# Shaping a minibinder against a winged helix-turn-helix protein

The binder covers a mostly helical surface of its target, a winged helix-turn-helix domain-containing protein from Propionibacteriaceae. On this surface, a tyrosine and several aliphatic side chains lie among lysines, arginines and acidic residues.

Target sequence: MIDVTDEEVAILKRWKKRSDTLVLIRLKAEAILYMSRGVDIRIVADLVDRTGKTVNGWLADWKRERLASVVTGHAGN

Starting minibinder, 82 residues: SKQALYVLAEKDKQELKAFVKSLGSKKEKTERLDNQIKAVFLVLIEILEDAETEKERRDFKKNLPHRVRKLRNFIKEESAAE

In silico complex, binder last:
């Protein structure tokens, strides 16, 4: 179970709901929201259609950079 | 309106409940797995309740069957590993 503040939850929810948000940003936001509620990473990876290794990487990035990890590092293609 | 959003959310909640009922026997649903499903359900409901436009709701509904299928397959794999 990971640490996510109520204010961070509100921002992640805004990012995941827009249909024109980049898919990767939306998936990262969704994954963090699942993990904030204690969902097992194996289930999270399956739900966002990524490997466990990828989701573990997103979690590590979140611990270092919080919200910035969700919106940075994306290629525009 | 808020009431219209509530009605749509209730319909989607019923679809998620039907998914939970469609899982195998109660023996296959441990307390931990049930808590995991409830946690996923809560996140999905929060996404639906935050939708402000019909387009956002349609996009959520397009993706819901995929998420349901993934969760169902995960549960089947966990049950088969026993």

Every structure and every effect on binding described here is computed, not measured. Each mutant is built on, and compared with, the working design, meaning the best one so far. The starting binder meets the target mainly through its helices 2 and 3.

## 1. Q36V/I47Y

Does predicted binding drop with Q36V/I47Y? Yes, it drops sharply.

In the starting binder, Q36 on helix 2 hydrogen-bonds to the backbone of target G38 and D40 and rests against target V39, D40 and I43. Binder I47 touches target K16. Valine's side chain cannot make those hydrogen bonds, which may matter, but the mutant has no reliable modelled pose and neither edit can be singled out.

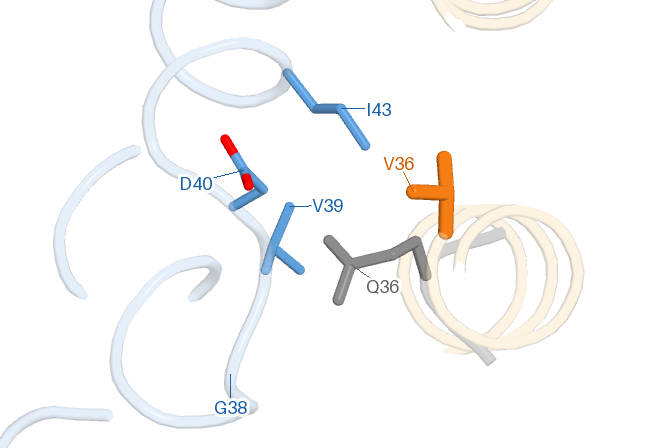
Q36V, laid onto the earlier design's pose, near target G38, V39, D40 and I43, with the old side chain gray, the new one orange and target residues blue. Only one of the repeated predictions is pictured each time, with dashes for its possible hydrogen bonds; the text goes by what most predictions agree on, which may be fewer bonds.

## 2. K70Y

Should you expect K70Y to boost binding? No, expect a decline.

Binder K70, on helix 3, lies against target D46 and forms a salt bridge with target D49. The tyrosine mutant cannot be placed on the target with confidence. Removing a positive charge beside these acidic residues is a plausible cause.

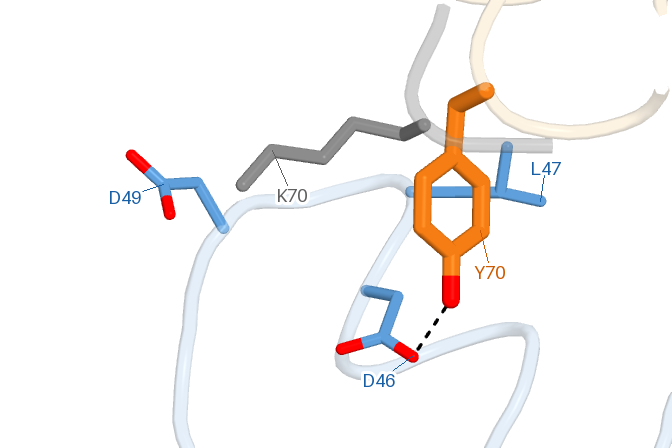
K70Y beside target D46, L47 and D49.

## 3. I47W/E49D

Does I47W/E49D gain or lose affinity? It gains predicted affinity and becomes the working design.

Where binder I47 reaches only target K16, W47 spreads across target K16, E30, L33 and Y34. Binder position 49, also on helix 2, has no lasting contact before or after. Elsewhere, new salt bridges join binder E46 to target K13 and binder E56 to target K17. The broad indole ring plausibly buries more surface, though the two edits are not tested apart.

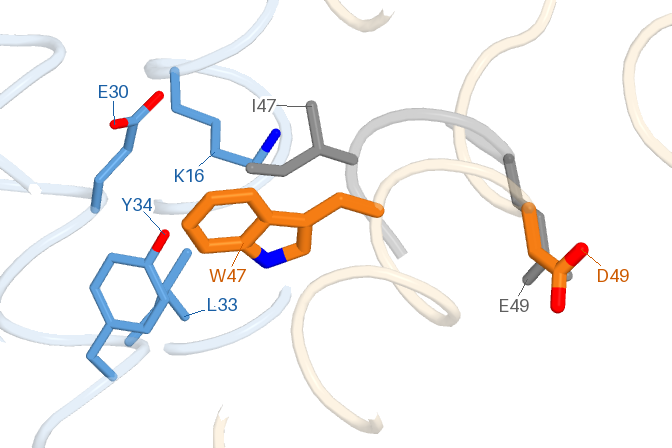
I47W/E49D with target K16, E30, L33 and Y34.

## 4. R32T

Judge the R32T mutant: does binding drop? Yes, it is predicted to drop.

In the working design, R32 on helix 2 only grazes target D40. Threonine makes no lasting contact, while binder L71 picks up target L47. These small changes do not explain the decline.

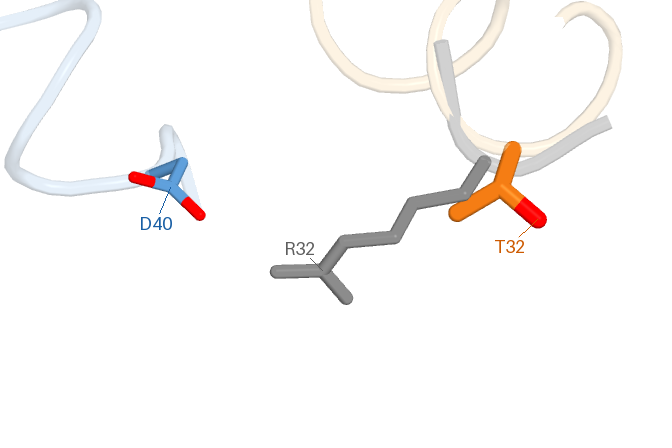
R32T near target D40.

## 5. V43L/E78S

Is V43L/E78S likely to boost binding? No, expect a steep decline.

At binder position 43 on helix 2, leucine sits against target Y34 and R37 just as valine does. On helix 3, serine gives up the salt bridge from E78 to target R42, and binder E56 also loses its bridge to target K17. The missing charge pairs may be responsible, but a cost from the larger leucine cannot be excluded.

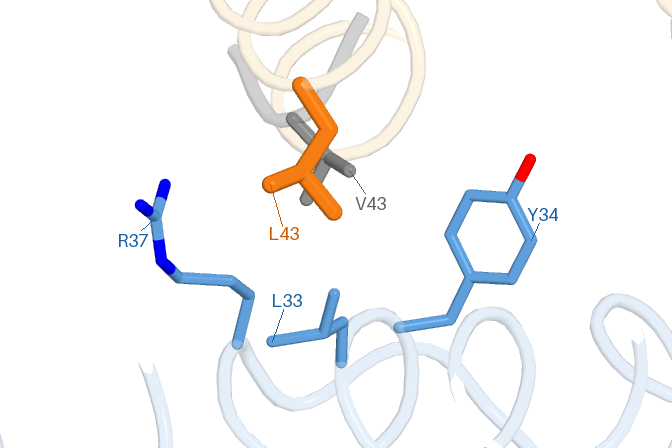
V43L with target L33, Y34 and R37.

## 6. W47F/R67S

Compared with the working design, does W47F/R67S gain or lose affinity? It loses a great deal of predicted affinity.

Before the edits, binder W47 covers the patch around target Y34, and R67 on helix 3 pairs with target E30 despite lying near the positive target R26. No dependable pose emerges for the mutant. A smaller ring and a short, neutral serine could each loosen the hold on this region.

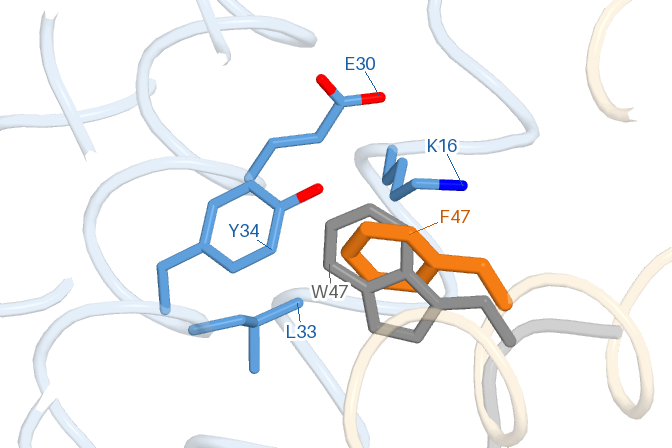
W47F with target K16, E30, L33 and Y34.

## 7. R57Q/E77R

Does modelled binding drop with R57Q/E77R? No, it climbs substantially, and both edits join the working design.

Neither of these helix 3 positions holds a target contact beforehand, and Q57 still has none. R77, however, forms a salt bridge with target D46. Binder R67 gains a hydrogen bond to target Y34 and nears target K16, while binder E46 lets go of target K13. Turning a negative charge positive beside an aspartate is an appealing explanation, although R57Q may contribute.

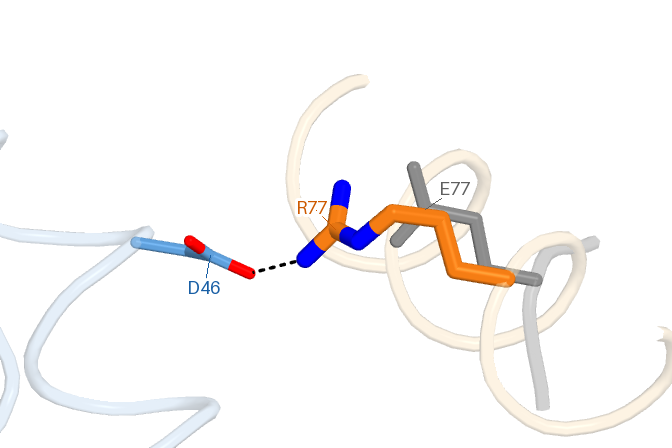
E77R beside target D46.

## 8. Q36K/R67M

Should you expect a boost from Q36K/R67M? No, expect binding to fall a long way.

Binder K36 loses glutamine's hydrogen bonds to the target loop and puts a positive charge near target R42. Binder M67 merely brushes target Y34 and L47, without arginine's salt bridge to target E30 or its hydrogen bond to Y34. Each edit removes specific polar contacts, so either could account for the loss.

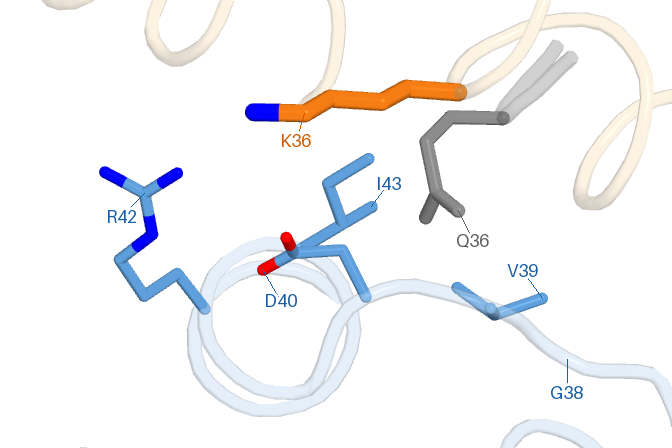
Q36K with target G38, V39, D40, R42 and I43.

## 9. Q36Y/A39V

Is affinity gained or lost with Q36Y/A39V? The prediction is a large loss.

Both positions are on helix 2, where Q36 grips the target's loop backbone and A39 lightly touches target R37 and V39. Both replacements are bulkier and may crowd the loop. That remains an inference, because the mutant's placement is too uncertain to show its contacts.

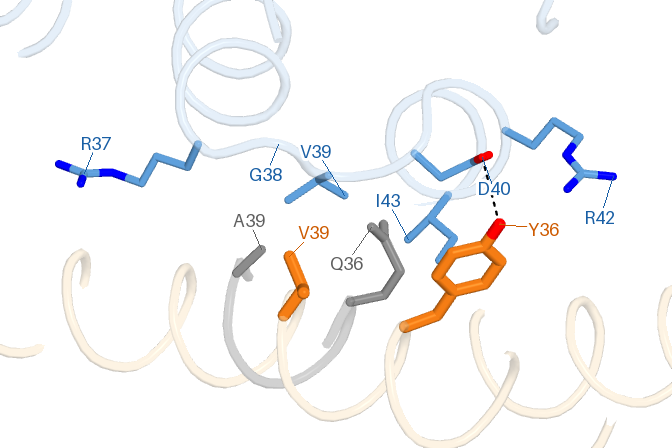
Q36Y/A39V with target R37, G38, V39, D40, R42 and I43.

## 10. L42K

Judge the L42K mutant: does binding drop? No, predicted binding climbs, and the working design takes on K42.

On helix 2, L42 only skims target R37, whereas lysine lies against it. This brings two positive charges together, and binder R67 also loses its hydrogen bond to target Y34. Closer packing may help, but the contacts do not readily explain the gain.

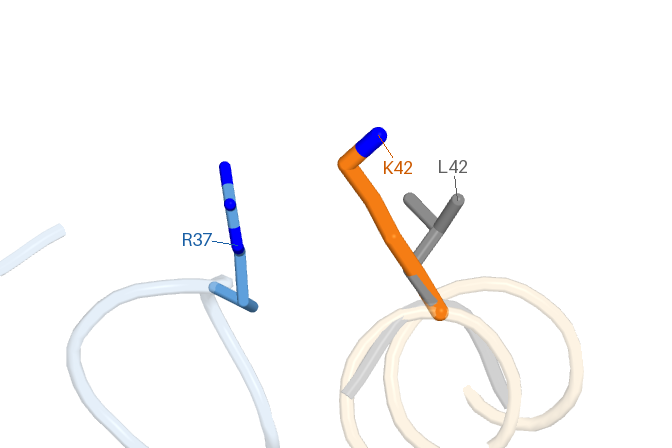
L42K beside target R37.

## 11. W47H/E52Q

Would you expect W47H/E52Q to strengthen binding? No, a decline is predicted.

Binder H47 keeps target K16 but no longer reaches E30, L33 or Y34. In the binder's loop, Q52 lacks the salt bridge that E52 makes with target K17, and binder D50 loses its bridge to that lysine too. Less coverage and fewer links to K17 probably outweigh the gains elsewhere, which include a bridge from binder E46 to target K13.

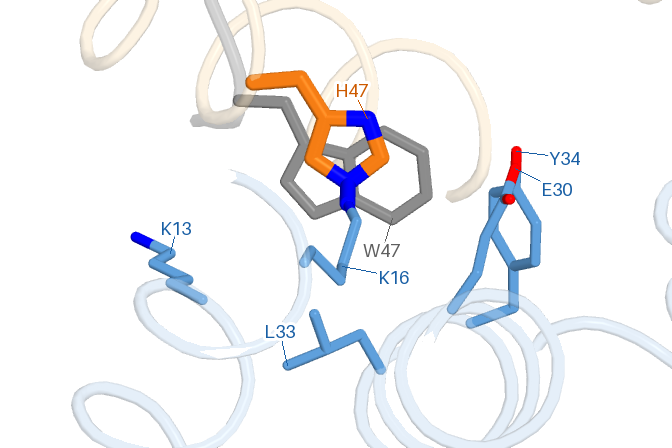
W47H with target K13, K16, E30, L33 and Y34.

## 12. R32Y/V40I

Does R32Y/V40I gain or lose affinity? It loses computed affinity.

Locally, both helix 2 edits add contacts. Binder Y32 hydrogen-bonds to target D40, and binder I40 adds target Y34 to valine's partners, target V39 and L47. Yet binder W47 comes away from target E30, L33 and Y34. The mutant may be trading valuable packing for lesser contacts, which is a reason to look beyond the edited positions.

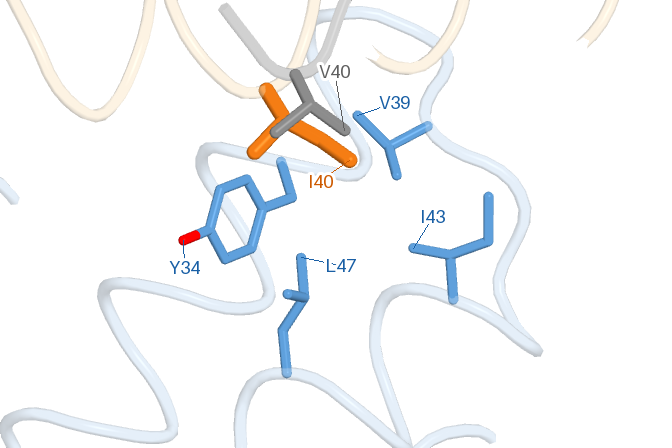
V40I with target Y34, V39, I43 and L47.

## 13. Q36E/E46S

Does predicted binding drop with Q36E/E46S? No, it holds about steady, and the working design stays as it is.

Binder E36 keeps a hydrogen bond to the backbone of target D40, despite their like charges, but loses the bond to target G38. Further along helix 2, E46S exchanges a salt bridge with target R37 for a hydrogen bond to target K13. Glutamate's resemblance to glutamine in shape may preserve enough of the fit against the loop.

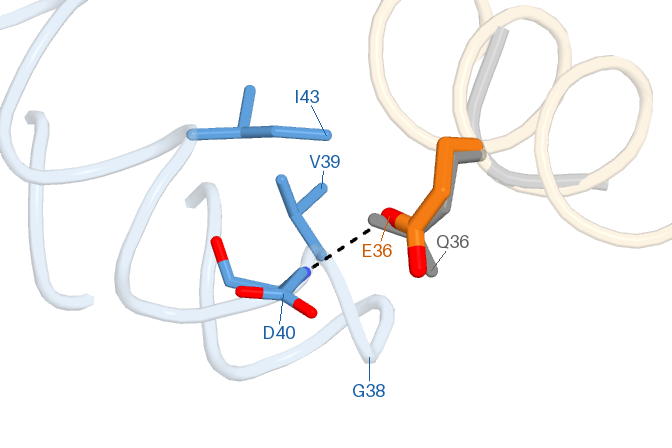
Q36E with target G38, V39, D40 and I43.

## 14. W47L

Should you expect W47L to boost binding? No, expect it to weaken.

The binder's new leucine touches target K13 and K16 but misses target E30, L33 and Y34. Added contacts from binder A39 and V43 do not make up the difference. This single edit isolates position 47, and suggests that a greasy side chain also needs tryptophan's breadth to span the patch.

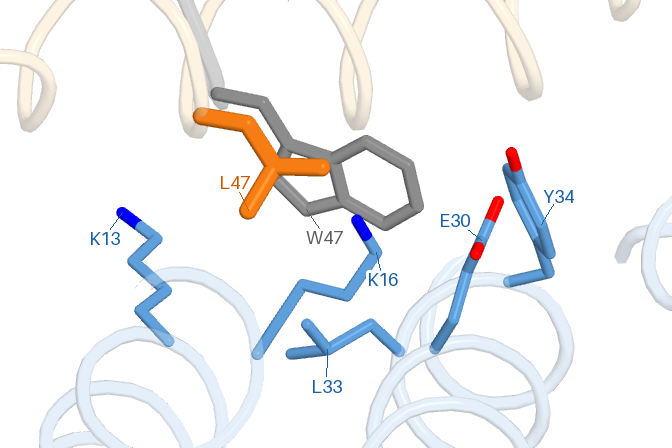
W47L with target K13, K16, E30, L33 and Y34.

## 15. V40F/L44V

Does V40F/L44V gain or lose affinity? Neither; predicted affinity is roughly conserved, and the edits are not kept.

Binder F40 retains target L47 and exchanges target V39 for Y34, while binder A39 settles against target V39. Position 44, also on helix 2, only grazes target Y34 with either side chain. The hydrophobic contacts appear to rearrange without a net benefit.

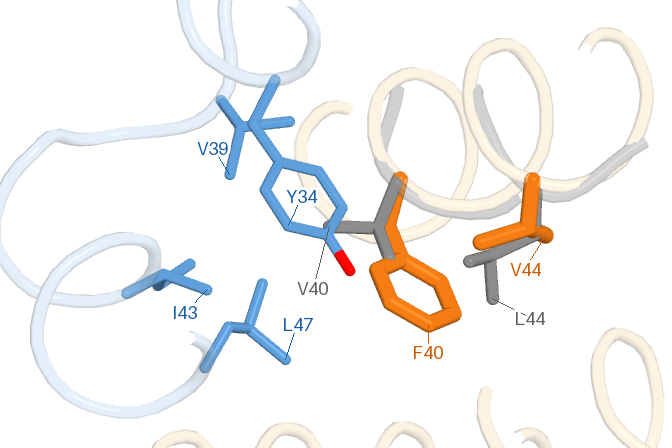
V40F/L44V with target Y34, V39, I43 and L47.

## 16. R32F/R67S

Judge the R32F/R67S mutant: does binding drop? Yes, the predicted drop is large.

Binder F32 rests on target D40 and removes a positive charge from near target R42. Binder S67 loses the salt bridge to target E30 and scarcely reaches target Y34 and L47. Every mutant that replaces R67 fares far worse, which points to that arginine, although each carries a second edit.

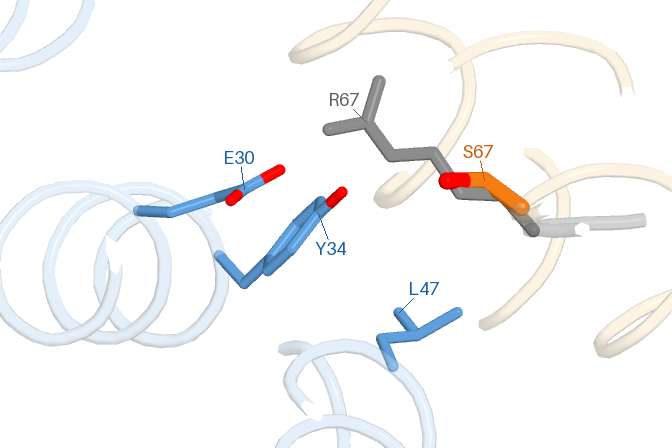
R67S with target E30, Y34 and L47.

## 17. R32K/E78Q

Is R32K/E78Q likely to improve binding? No, expect a decline.

Binder K32 stays positive but makes no persistent contact. Neutral Q78 only brushes target R42, where E78 forms a salt bridge. Binder W47 also slips off target E30, L33 and Y34, though other helix 2 residues gain contacts. Either the broken bridge or the lost tryptophan packing could explain the result.

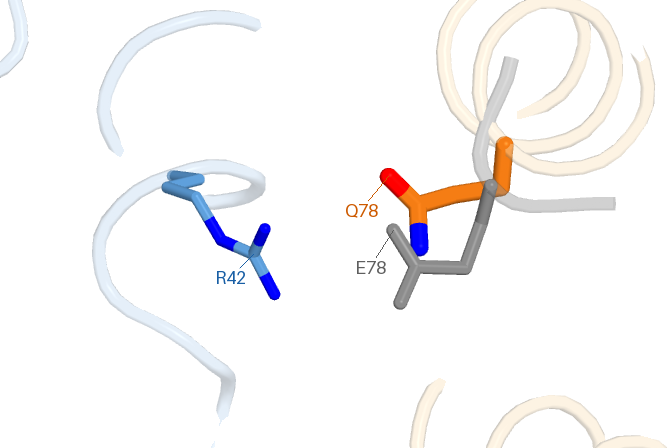
E78Q beside target R42.

## 18. L44V/E78D

Is affinity gained or lost with L44V/E78D? Neither; modelled affinity is about the same, so the working design is unchanged.

Binder V44, like leucine, has only a glancing contact with target Y34. Binder D78 is shorter than glutamate but still forms the salt bridge with target R42. Together with the serine and glutamine mutants, this suggests that charge matters more than length at position 78.

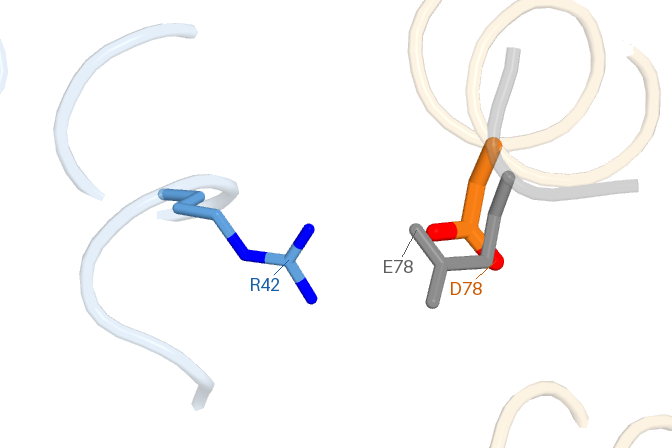
E78D beside target R42.

## The best design and what the target favors

The best design overall is the mutant from section 10. It carries L42K/I47W/E49D/R57Q/E77R, is predicted to bind far better than the start, and has a confidently modelled interface.

Final sequence: SKQALYVLAEKDKQELKAFVKSLGSKKEKTERLDNQIKAVFKVLIEWLDDAETEKEQRDFKKNLPHRVRKLRNFIKRESAAE

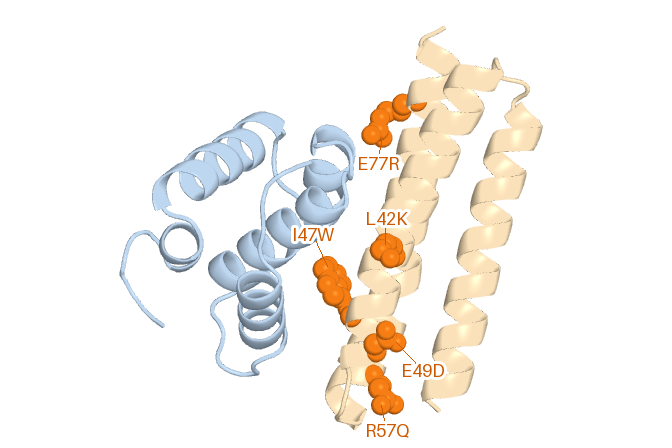
The whole final complex, with the target pale blue, the binder pale orange and side chains that differ from the start as orange spheres.

On binder helix 2, the predictions favor tryptophan at 47, spanning target K16, E30, L33 and Y34. They also favor a side chain at 36 that can hydrogen-bond to the target's loop backbone: glutamine serves, and glutamate is tolerated alongside E46S. Between these, binder valines 40 and 43 cover target Y34, V39 and L47. Lysine is preferred to leucine at binder 42, and arginine to threonine at 32, for reasons the contacts leave unclear.

Around this center, the predictions favor complementary charges. Binder R67, K70 and R77 pair with target E30, D49 and D46, respectively. An acid at binder 78 meets target R42, beside binder F74 resting on target R42 and I43. Binder D50, E52 and E56 gather around target K17.

The changes to avoid, on these predictions, are shrinking binder W47, putting valine, lysine or tyrosine at 36, and removing the charge at 67, 70 or 78. The advice is firmest for positions 47 and 70, where single edits support it; the rest is inferred from paired edits.